# Minibinder interface with a Bacillus GNAT family acetyltransferase

A tyrosine stands out from a strand at this site on a Bacillus GNAT family acetyltransferase. Beside that strand runs a helix with leucines flanked by lysines and an arginine. The structures and outcomes described here are predictions from a structural model, plausible but never verified by measurement.

Target sequence: MLKYEVNHLVQESKEEGFNFLIKLINEYESKRNTFSKTGECLYGIFRGDTLIGIGGLNQDPYTKVNKIGRLRRFYIPKDYRRIGLGKLLLKKLLRHAENYFHVVVLHSDTKQGEEFYSANGFVKIGNYKGSSHLIRL

Starting binder, 64 residues: MSRKERFEKQKREFKEDLREVGYNPDDFEFVYDDKKDGYHVAYYKGKDKKGDLYILPLYDKEER

Structure prediction before any mutation:
């Protein structure tokens, strides 16, 4: 079981049309992905007792190369965007990643996501092996 | 690196990240909290204390 309540983020993300937080819970509870492999992590950002952001790193399952990490399950509720919280969480994840990976990849198919990751040092690489963006560490 | 040195490094890094995103670290109070898995908790001084800001792993660190 996850240590903290995430259901309110799941609900908000569903209202925006995203299903990846539902997948997070299902995969975590079934032990298929508990973010427990070398270099993996799952972090939350809180304001008081309220979880207001989530993001994780997996070893990249599509390239079969141990030094490539994949940013996954990254979500900030609408009301908390544009005040720097996404960037704070992303920087925490990348500081963790540089101890384990040479490269972090991700897939984003929203304009908002593309703009966010490009502004934070990711380079667009097209749609190759499930990745749209990459940052070298 | 000692536990204390790691936490001081984490605080410096969080302050640096705060500056980069447009916050002034001086607007925050930094407190070491063993219950938050050893992370520093940053409180925004211009708001009530229920508005503290922190980043934590969502799983038990000892299970790794």

The binder's strand 3 pairs with the target strand carrying Y43 and F46. Its helix 1 lies against target L88 and presents acidic side chains to target K91 and R95. Each round makes replacements in the parent, the best binder so far, and is judged against it.

## Helix 1 and the loop before strand 3

Round 1 makes E13→Y + E20→F + D52→K, and the modelled interface deteriorates. In the parent, binder E13 and E20 form salt bridges with target R95 and K91, while D52 makes a backbone hydrogen bond to target G48. The variant has no reliable placement. Losing acids opposite a basic helix is a plausible cause, though no replacement is isolated.

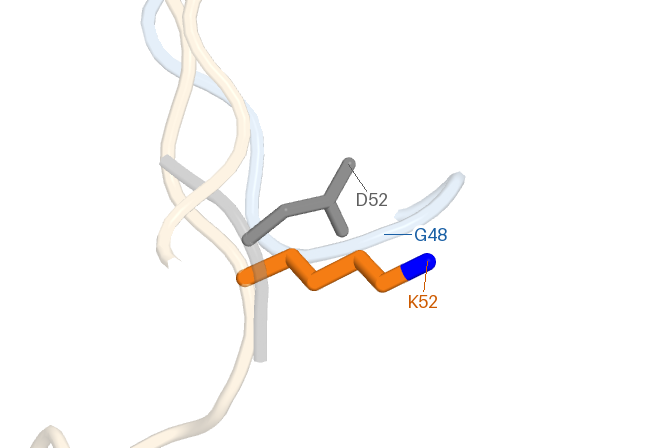
D52→K near target G48, with the old side chain in gray, the new one in orange and target residues in blue. The close-ups each come from a single predicted structure, whose polar contacts are dashed; the discussion ignores those that don't recur across predictions.

Q10→E + G51→N + D52→P, in round 2, comes out ahead in the prediction and becomes the parent. Binder N51 rests against target R47, which the glycine only grazed. P52 keeps the backbone bond to target G48 and adds packing there, while position 10 still has no steady contact. Proline may also stiffen the loop, but the credit belongs to the set.

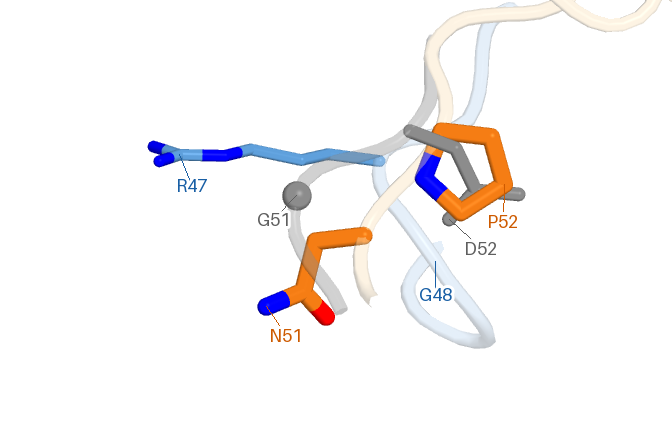
D52→P and G51→N beside target R47 and G48.

Round 3 tries L18→F, which is predicted to be beneficial and is carried forward. The larger ring probably covers target L88 more fully than the leucine did. Binder L53 loses touch with target I45, but E10 gains a salt bridge to target K92, and binder E20 and Y39 gain hydrogen bonds to target K87 and Y43, respectively.

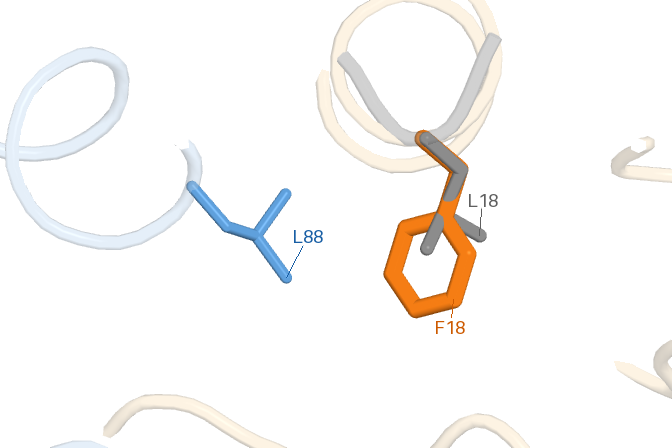
L18→F against target L88.

## The charged face and the paired strand

With D17→E in round 4, the design falls behind in the prediction. The longer acid keeps the salt bridge to target R95 and also reaches target K92. However, binder E13 loses its bridge to R95 as E20 gains one, and binder F14 leaves target L88. The extra methylene seems to unsettle its neighbors.

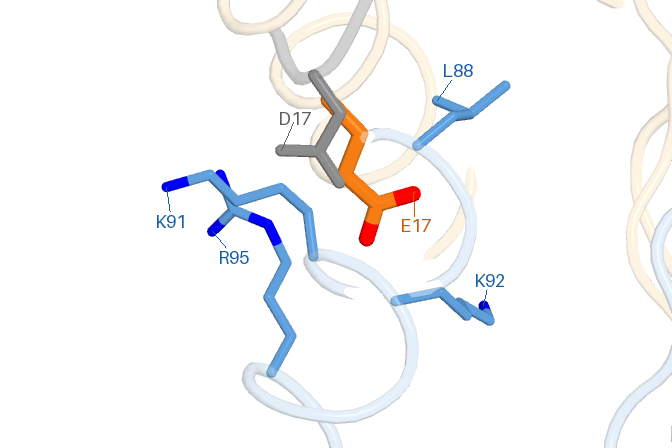
D17→E among target L88, K91, K92 and R95.

Round 5 combines D17→E + P57→K, and the modelled interface deteriorates sharply. Binder D17 had bridged to target R95 and P57 had lain against target Y43. The variant cannot be placed with confidence, so contacts do not explain why it fares worse than D17→E alone.

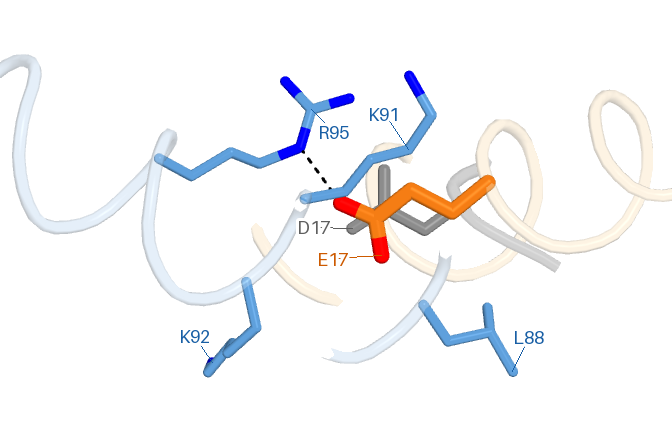
D17→E shown with target K91, K92 and R95.

N51→K + I55→L + P57→Y, in round 6, is predicted to be strongly deleterious. Binder K51 still meets target R47, and Y57 touches target Y43 and K92. But where binder I55 nestled among target Y43, I45, L88, L89 and K92, leucine makes only glancing contact. The binder shifts, and helix 1 loses contacts with target L88 and R95. Isoleucine's branching may suit this strand position better, although the bulky tyrosine could also drive the shift.

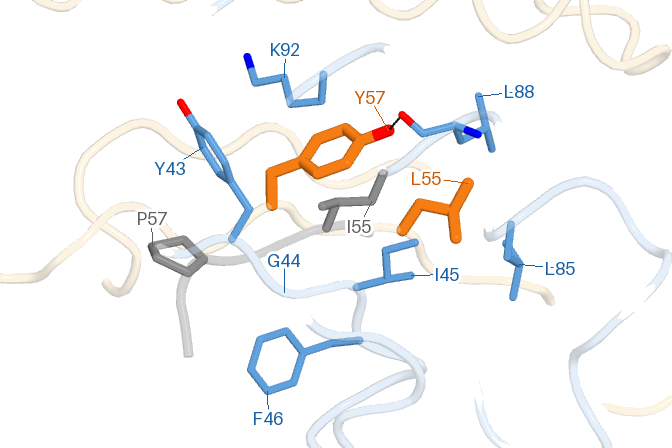
I55→L and P57→Y near target Y43, I45, L88 and K92, with the old binder laid onto the new pose.

In round 7, D17→E + D37→R comes out behind in the prediction. Binder E17 holds target R95 but lets go of K91, and binder F14 again leaves target L88. R37 turns a salt bridge with target K3 into a meeting of like charges. That is probably unfavorable, but D17→E is already a setback by itself.

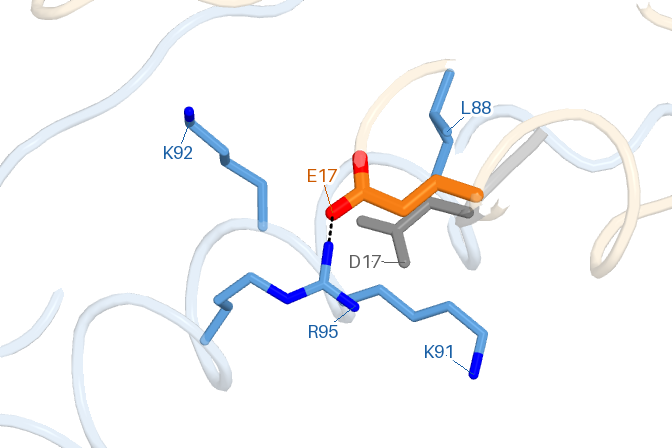
D17→E facing target K91 and R95.

Round 8 makes E20→R + Y54→K, and the modelled interface deteriorates badly, with no dependable pose. Arginine puts a positive charge where the binder had a salt bridge to target K91. Lysine removes the ring that lay on target F46 and G48. Either could account for the loss.

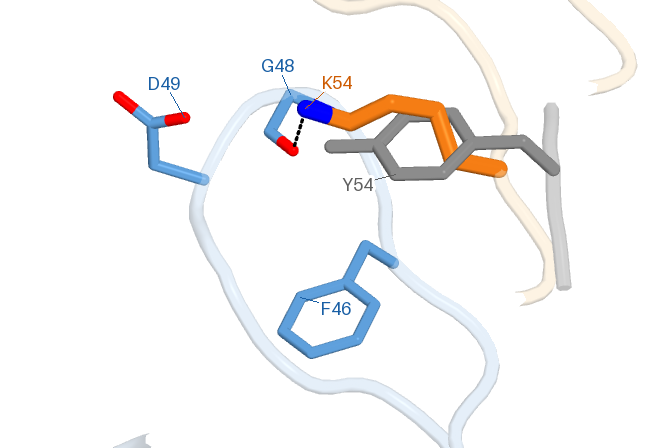
Y54→K near target F46, G48 and D49.

## The end of helix 1 and the loop facing R47

V21→I, in round 9, is predicted to be deleterious. Binder V21 fits against target K87, L88 and K91, whereas isoleucine touches G84 and K87 and no longer packs on L88. The salt bridge from binder E10 to target K92 also goes. One added methyl group appears to be more than this spot comfortably takes.

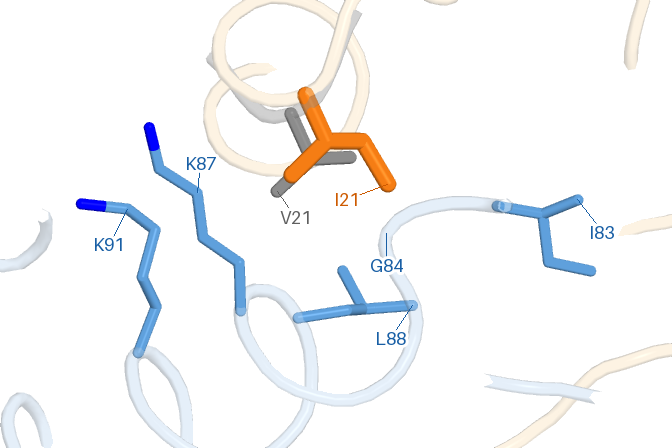
V21→I beside target G84, K87, L88 and K91.

Round 10 pairs F18→A + V21→Y and lands far behind in the prediction. Both binder residues had packed on target L88, and the model now finds no convincing arrangement. Alanine may leave a gap while tyrosine crowds its surroundings, but this round cannot separate the two.

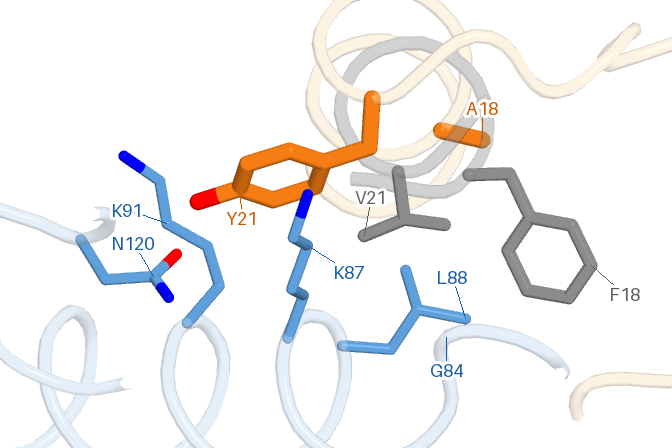
V21→Y and F18→A near target K87, L88 and K91.

N51→Q, in round 11, is predicted to be neutral, and the parent stays. The longer amide lies against target R47 as asparagine does, while binder Y39 loses its hydrogen bond to target Y43. This loop position seems to accept either length.

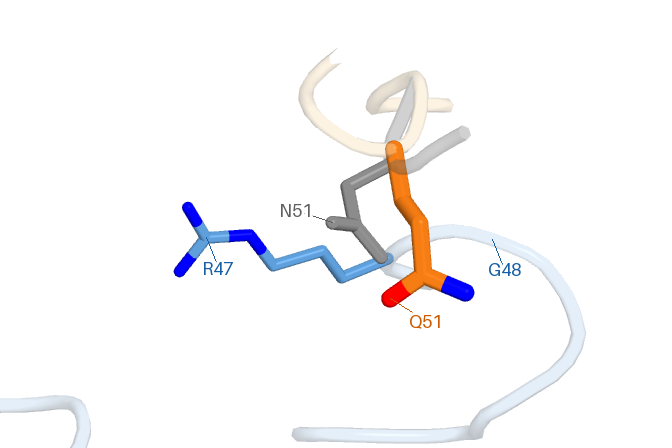
N51→Q next to target R47 and G48.

Round 12 makes V21→Y alone, and the modelled interface deteriorates severely. The valine's snug contact with the target helix gives way to an uncertain pose. Tyrosine is thus enough for a large loss even with binder F18 intact, probably because of its bulk.

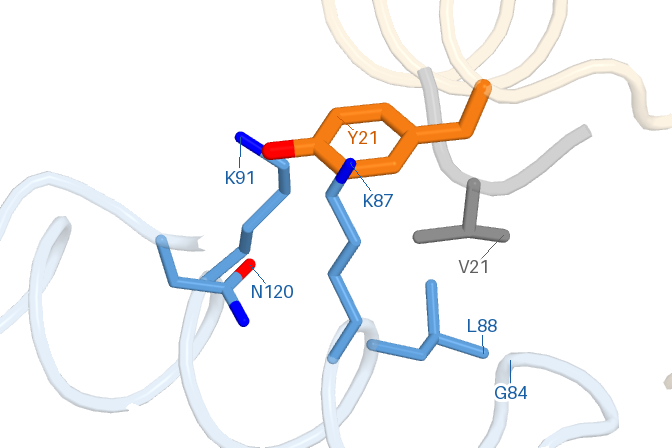
V21→Y near target K87, L88 and K91, with the variant laid onto the earlier design's pose.

For V21→L in round 13, the predicted effect is strongly deleterious. The variant has no trustworthy placement, although leucine is hydrophobic like the valine that met target L88. Together with isoleucine and tyrosine, it suggests that size and shape limit this position.

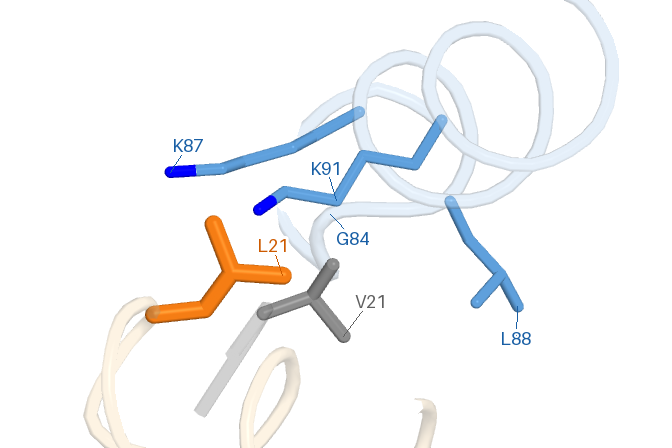
V21→L with target G84, K87, L88 and K91.

## Strand 3 and its surroundings

Round 14 brings H40→P + P57→K, and the modelled interface improves greatly, making this the new parent. Binder position 40 has no steady target contact before or after, and K57 lies on target Y43 as the proline did. Binder L53 regains target I45 and L56 gains target Y4, although L58 loses a backbone bond to target K3.

These changes hardly explain so large a gain. Lysine may relax the strand, and P40 may brace the binder's own loop. Since P57→K was also part of the large loss in round 5, its value appears to depend on context, and only the pair can be credited.

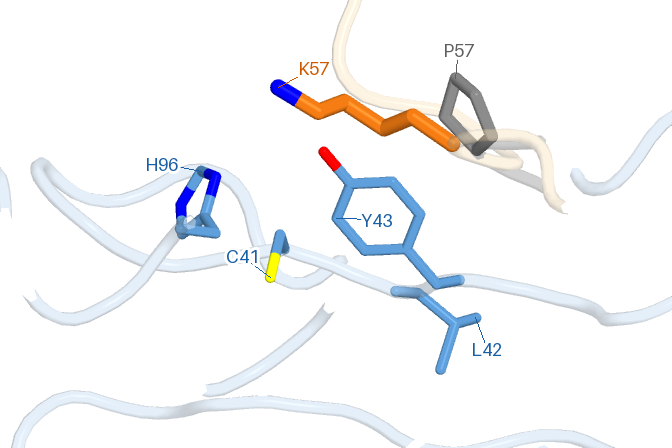
P57→K near target C41, L42, Y43 and H96.

V21→F + Y23→L + L56→D, in round 15, comes out far behind in the prediction, with no settled pose. Binder position 21 is enlarged again, and Y23 gives up the hydroxyl that could bond to the backbone of target I83. An acid replaces binder L56, which packed on target Y4 and F46. Each is a plausible liability.

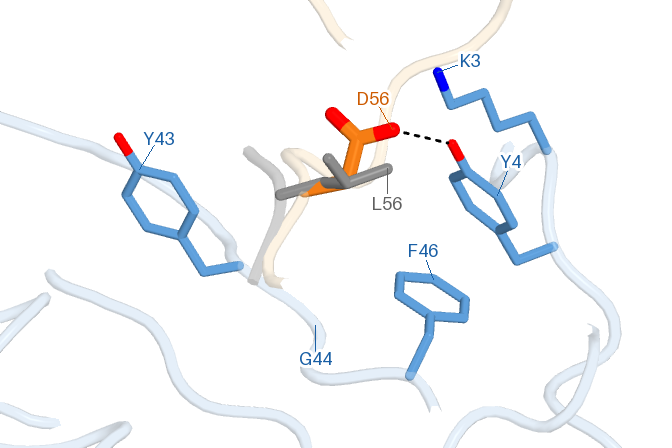
L56→D near target Y4, G44 and F46.

Round 16 makes V21→A + L53→A + Y59→F, and the modelled interface deteriorates markedly. Binder A21 still touches target K87 and L88, but A53 loses the leucine's packing on target I45 and L85. The binder shifts: A53 takes over the backbone bond to target G48 from P52, and F59, formerly a peripheral tyrosine, settles among target L42, Y43 and F46. This suggests a slipped strand pairing, for which F59's new contacts do not compensate.

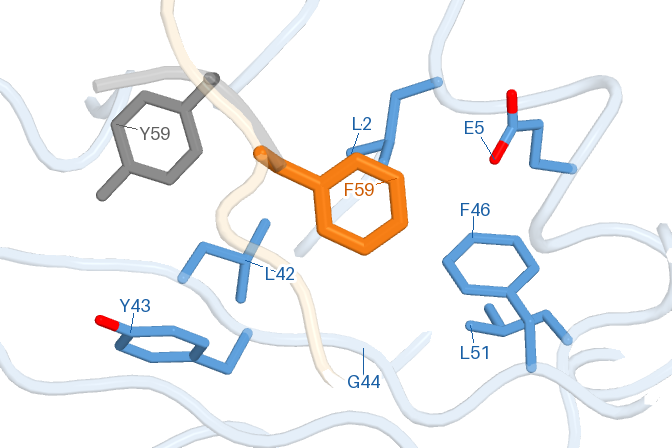
Y59→F among target L2, L42, Y43 and F46.

Y59→L, in round 17, leaves the prediction essentially unchanged and is not kept. Binder Y59 only brushes target L2 and Y28, whereas leucine packs on both and on F35 and L42. Binder D37 also gains a salt bridge to target K3. Extra contact at this margin brings no evident benefit.

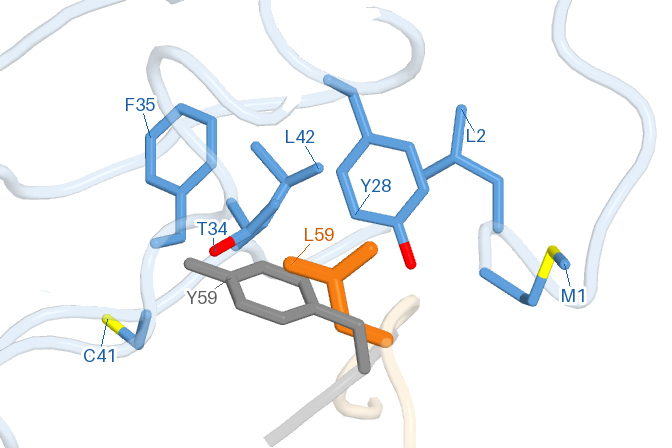
Y59→L near target L2, Y28, F35 and L42.

## What the target wants from a binder

The best design comes from round 14 and carries Q10→E + L18→F + H40→P + G51→N + D52→P + P57→K. It is far ahead of the start in the prediction, and its interface is modelled with confidence.

Final binder: MSRKERFEKEKREFKEDFREVGYNPDDFEFVYDDKKDGYPVAYYKGKDKKNPLYILKLYDKEER

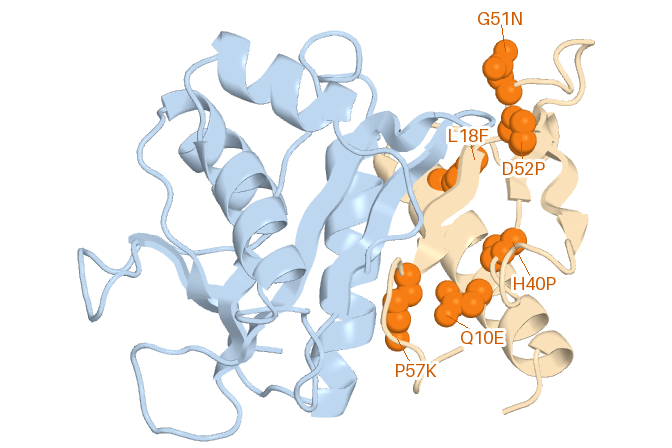
The final complex, with the target in pale blue, the binder in pale orange and side chains that differ from the start as orange spheres.

The predictions favor a binder strand paired with the target backbone from L42 to G48. Hydrophobic side chains line that strand and its exit: binder L53 on target I45 and L85, Y54 and L56 on target F46, I55 between target Y43 and L88, and L58 against target Y4 and L42. Binder P52 and an amide at 51 suit the loop leading in, and K57 is favored together with P40.

On binder helix 1, the predictions favor F14 and F18 over target L88, with a compact valine at 21. Acids at 10, 13, 16, 17 and 20 face target K91, K92 and R95, and the shorter aspartate is preferred at 17.

The clearest things to avoid are enlarging binder V21 and lengthening D17. Removing the helix's acids or disturbing the hydrophobic residues at 53 to 56 also accompanies predicted losses, though only in combination with other replacements.